# Nanobody edits against a bacterial DUF1285 domain-containing protein

Target, a DUF1285 domain-containing protein: MGRRGFDPLEIAERLARGELGPCGDGRFSIDRHGTWSYEGSMIARPELVRLFARVLHRLPDGRHFLITPFERIEVEVEDAPFLAVDLREETGEAGPRLVFRTNVGEEVVLSPRHPLRPVPDGRGGAVPYLALERGLEARVTRAVFYELVDRALPGADGRFGVISEGTWFPLEPEPR

Starting nanobody, numbered sequentially along the chain: EVQLVESGGGLVQAGGSLRLSCVASGITSKDILLAWYRQPPGNERDWVATIFNDYTNYADSVKGRFTVSRDNAKNTLYLQMNSLEPEDTATYYCWDPLNGIWGQGTLVTVSS

Modelled complex:
Amino acid sequence: MGRRGFDPLEIAERLARGELGPCGDGRFSIDRHGTWSYEGSMIARPELVRLFARVLHRLPDGRHFLITPFERIEVEVEDAPFLAVDLREETGEAGPRLVFRTNVGEEVVLSPRHPLRPVPDGRGGAVPYLALERGLEARVTRAVFYELVDRALPGADGRFGVISEGTWFPLEPEPR
Amino acid sequence: EVQLVESGGGLVQAGGSLRLSCVASGITSKDILLAWYRQPPGNERDWVATIFNDYTNYADSVKGRFTVSRDNAKNTLYLQMNSLEPEDTATYYCWDPLNGIWGQGTLVTVSS
């Protein structure tokens, strides 16, 4: 390690050579605010976070791993590994096209490939999660949720939702 | 999909210089993590140098003689090799560790 933080080159080289694990201890974590930690210390450098994000996977059983040709390292994820922190609207061939940006700089179009999954918050509302690649999700922040609500239209079942690329996506969990 | 293509290898006399290129295509991230390796005849591949964005590191055997650089506009990684020695004779490979992709290699022969 560097002086009081991670040396980006040292960590990147260890990843490149399969030398970041030992396995078994789950030394990576991502908290509910999208903050990454390795060996109990915050990873402050954005380029390292982006590097690890490129190899992060969520398996069907819900566990997260950094997966490279050389190693698999479990990552403890408190809520979702990413946050959807910005939203913009574009005009597309099928009408409005809603584009999220994550806290690691990835842009994701709301679409049938990347839908919203609204989850009850236990207080009568919902928190939407955006589906990403490799089984991953981004939790939609409060600010972005308000932007979605401003665009919301009622659907056939009375739930509010938004339209992107010609498809309607709910912002509320399915009625019981 | 990522593809790596090396070029610039050839025959050079000891003490000479050569610049290798690795053209990377299909990389969608603005961050670059790539490495140079070399395989001497009849031997295993050896690490030569790594670049992570603006950070670089080199094997002890090439420090001071080899320099890695990049041209982001051309998606190209360079290896400038100076003061070449016969021991530098090898096939040189570009390596993308995150995708597990090797280039096809470019042969460098250093004659005495």

All structures and outcomes here are a structural model's predictions, plausible but never checked by experiment.

## CDR1 and the target's helices

The first variant makes the edit S29->L in the binder's CDR1, where serine rests against target R54. Relative to the starting design, it seems to strongly disfavor complex formation. No reliable pose emerges, so the cause is uncertain, but leucine may be too bulky and greasy beside this arginine.

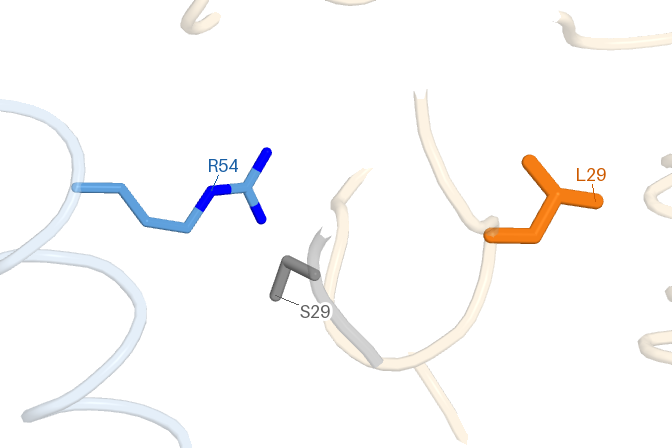
S29->L beside target R54, overlaid on the earlier pose, with the old side chain gray, the new one orange and target residues blue. Throughout, dashed lines are the polar contacts of just the one model drawn; the text goes by what most predictions agree on, which may be fewer bonds.

L33->R replaces a leucine that lies against target A12 and L51. According to the model, binding falls sharply. The complex cannot be placed with confidence, probably because a long, charged side chain suits this hydrophobic patch poorly.

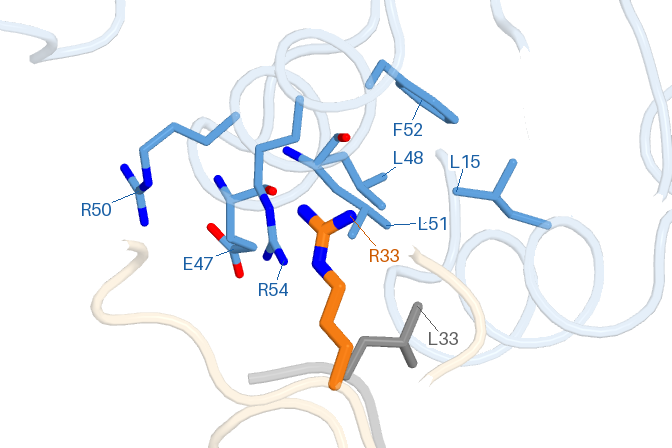
L33->R overlaid on the earlier pose, among target residues including L15, R50, L51 and R54.

## CDR2 and the edge of CDR3

Binder Y55, in CDR2, touches target P8 and L9 and hydrogen-bonds to R45. The variant Y55->D is predicted to trail the running best by a wide margin. It yields no dependable pose. A charge may be unwelcome next to the nonpolar P8 and L9.

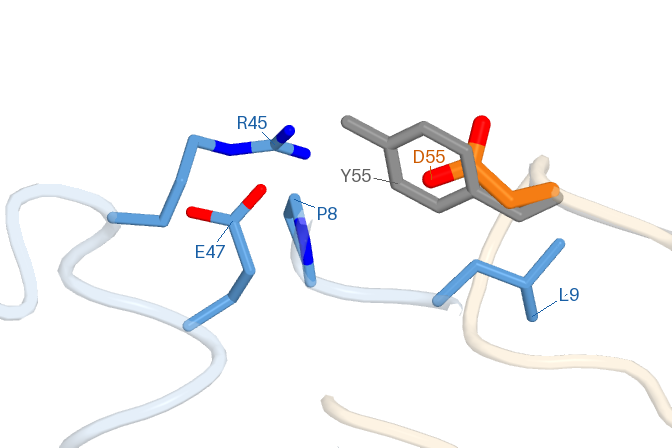
Y55->D with target P8, L9, R45 and E47.

Y55->G removes the same tyrosine's side chain altogether. Relative to the running best, this seems to favor complex formation, and the edit is carried forward. Glycine only grazes target L9, so the ring's contacts appear dispensable. Less bulk may let CDR2 settle better, and the aspartate's trouble probably lay in what it added.

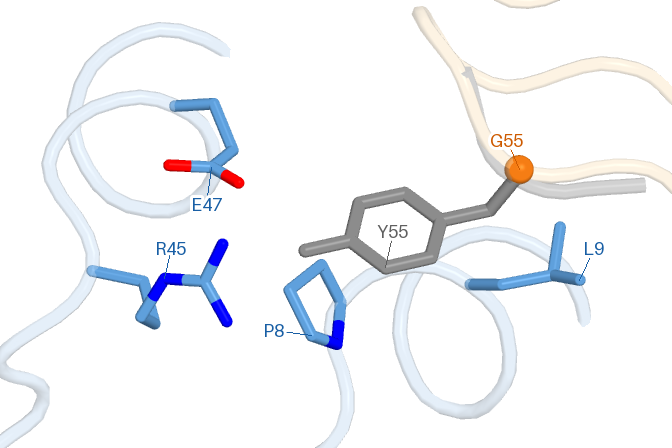
Y55->G with target P8, L9, R45 and E47.

N99->S changes a CDR3 residue that just brushes target P69. The model predicts increased binding, so S99 joins G55 in the running best. Serine is equally peripheral, but binder D31 gains contact with target E47. A small shift in the pose could be responsible, though the local contacts do not explain the gain.

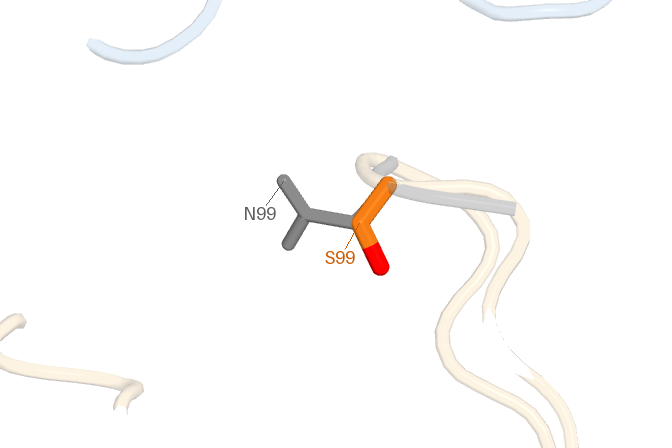
N99->S, with no target residue near enough to be drawn.

Back in CDR2, F52->Y adds a hydroxyl to a ring nestled among target P8, L9, A12, E47, L48 and L51. This variant is expected to perform far below the running best. No convincing complex forms in the model. The largely hydrophobic pocket likely offers the hydroxyl neither room nor a good partner.

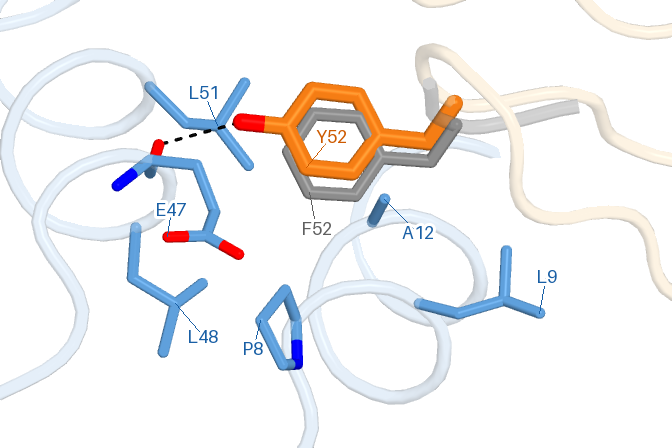
F52->Y with target P8, L9, A12, E47, L48 and L51.

## The charged residues along the helices

Binder N57 lies against target E13 and hydrogen-bonds to it. Relative to the running best, N57->K seems to disfavor complex formation. Lysine loses the E13 contacts and sits near target R17, although binder T50 picks up a hydrogen bond to E13. Repulsion from R17 may contribute: a nearby acid does not guarantee a salt bridge.

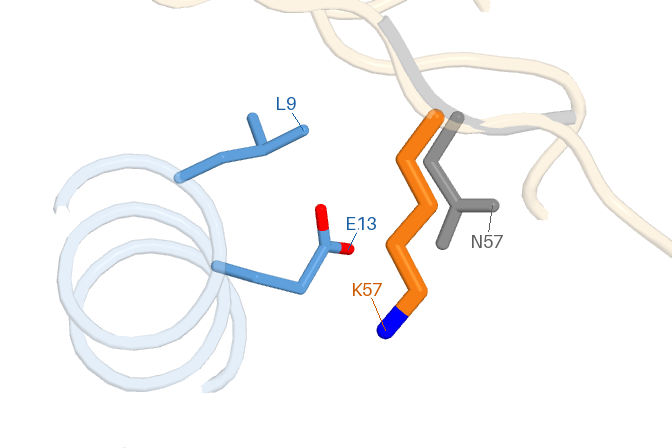
N57->K with target L9 and E13.

D31->E lengthens a CDR1 side chain by one carbon. The aspartate touches target E47 and R50, forms a salt bridge with R50 and makes a backbone hydrogen bond to R54. According to the model, the edit greatly decreases binding. Glutamate keeps all these interactions, so the contacts do not explain the loss. Perhaps the longer chain holds them only with strain.

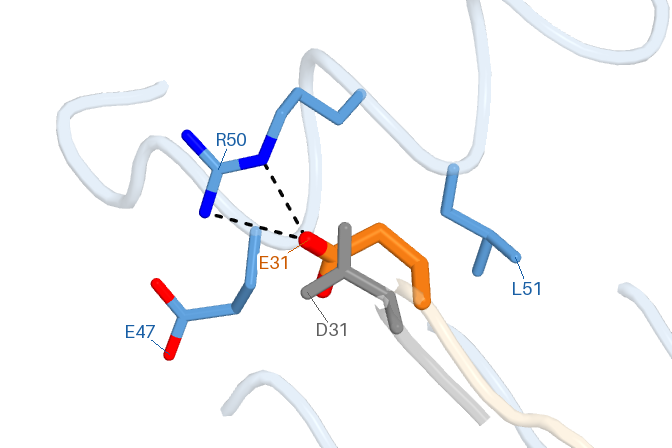
D31->E with target E47, R50 and L51.

N57->H puts a ring in place of the asparagine that bonds to target E13. It is predicted to fall far short of the running best. The pose is too uncertain to read. Together with the lysine result, this suggests that the site prefers a compact polar side chain.

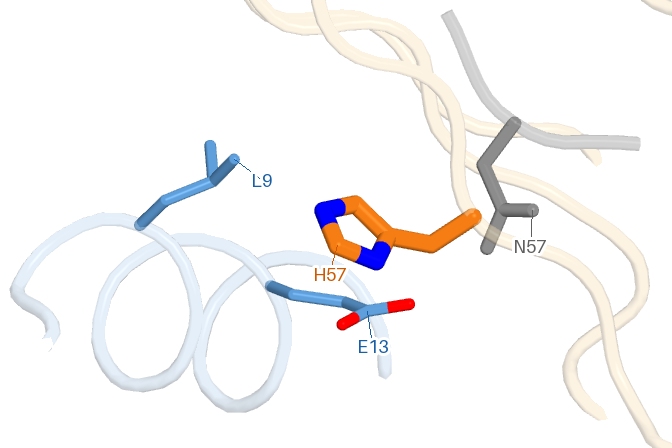
N57->H with target L9 and E13.

In CDR1, K30->F replaces a lysine that lies along target R50 despite their shared positive charge. Relative to the running best, complex formation seems heavily disfavored. The model finds no trustworthy arrangement. Any relief from repulsion may be outweighed by placing a rigid, nonpolar ring in a polar setting.

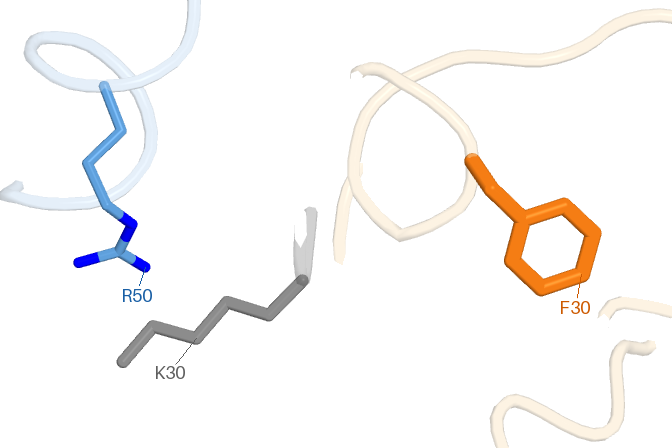
K30->F overlaid on the earlier pose, beside target R50.

## The nonpolar contacts of CDR3 and CDR2

Binder L98, in CDR3, fits against target L15, L51, R54 and V55. The model predicts that L98->K weakens binding severely. No well-defined pose remains. Lysine would probably bury a charge among hydrophobic side chains, close to the positive R54.

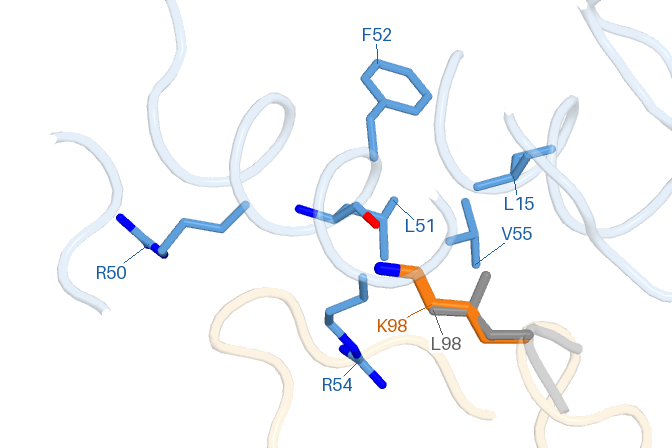
L98->K overlaid on the earlier pose, with target residues including L15, L51, R54 and V55.

W95->F shrinks a CDR3 aromatic that touches target A16 and F70. It is predicted to roughly match the running best, which keeps its tryptophan. Phenylalanine loses A16 but still meets F70, suggesting that either ring can supply the more useful contact.

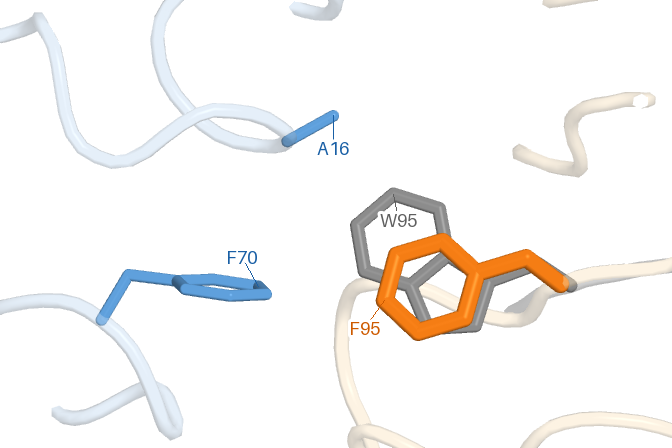
W95->F with target A16 and F70.

G55->A adds a methyl group to the CDR2 glycine that skims target L9. Relative to the running best, complex formation seems essentially unaffected, and G55 stays. Alanine rests more fully on L9, and binder T50 gains a hydrogen bond to target E13. A small, uncharged residue appears sufficient here, and the extra contacts bring no clear benefit.

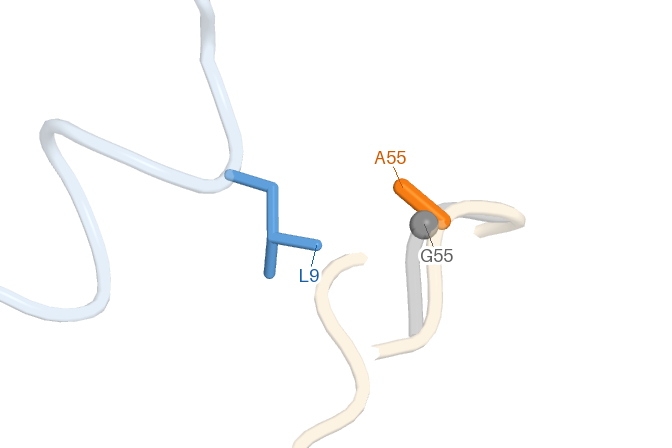
G55->A with target L9.

P97->R replaces the CDR3 proline that sits on target A16. According to the model, binding drops steeply. The binder has no credible placement. Arginine may crowd the helix near target R17, and losing proline's rigidity could also unsettle the loop.

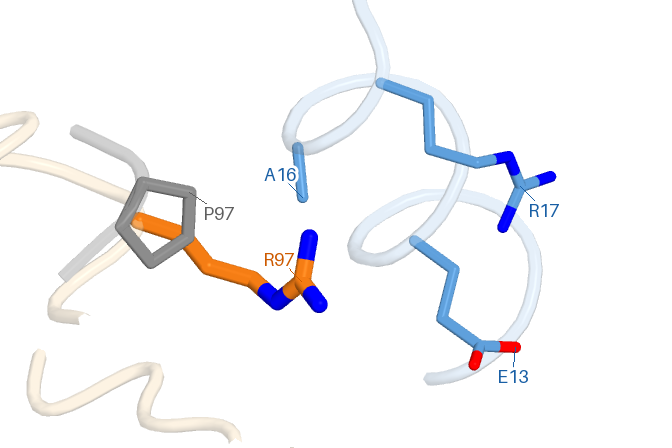
P97->R overlaid on the earlier pose, with target E13, A16 and R17.

## CDR1 at target R50

D31->G removes the binder side chain that touches target E47 and forms the salt bridge to R50. This variant is predicted to do much worse than the running best. Its pose is unresolved, and glycine cannot make the bridge. Taken with the glutamate result, this suggests that both charge and length matter.

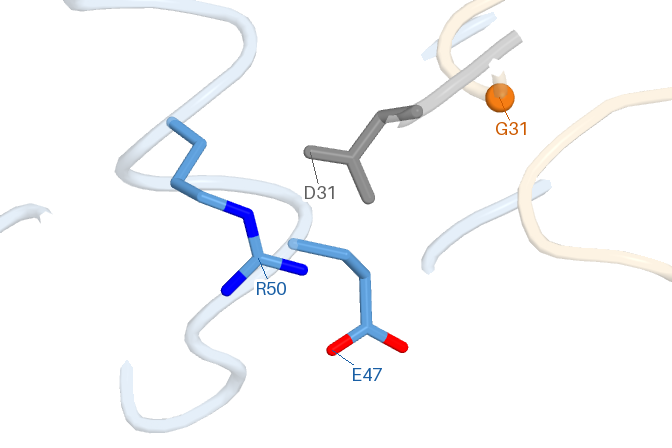
D31->G overlaid on the earlier pose, with target E47 and R50.

## What the target wants from a binder

The best design overall carries Y55->G and N99->S. It is predicted to bind far better than the starting nanobody, with moderate confidence in the modelled interface.

Final sequence: EVQLVESGGGLVQAGGSLRLSCVASGITSKDILLAWYRQPPGNERDWVATIFNDGTNYADSVKGRFTVSRDNAKNTLYLQMNSLEPEDTATYYCWDPLSGIWGQGTLVTVSS

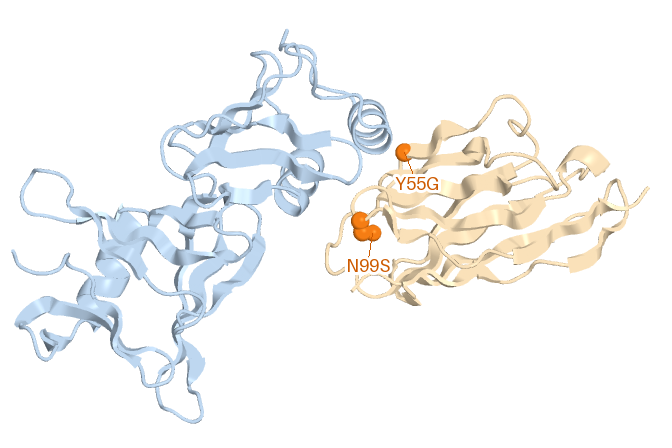
The final complex, with the target pale blue, the binder pale orange and side chains that differ from the start as orange spheres.

The predictions favor a hydrophobic center, with binder F52, L33 and L98 covering the helical surface around target A12 and L51. Beside it, they favor proline at binder position 97 against target A16, and tryptophan or phenylalanine at 95 against target F70.

At the polar rim, they favor short side chains: binder D31 paired with target R50, N57 bonded to target E13, and S29 beside target R54. Lysine is preferred to phenylalanine at binder position 30, glycine or alanine suits 55, and serine is preferred to asparagine at 99.

The predictions argue against charges on the hydrophobic patch, a hydroxyl on the ring at binder position 52, extra bulk at 29, 57 or 97, and lengthening or removing the acid at 31.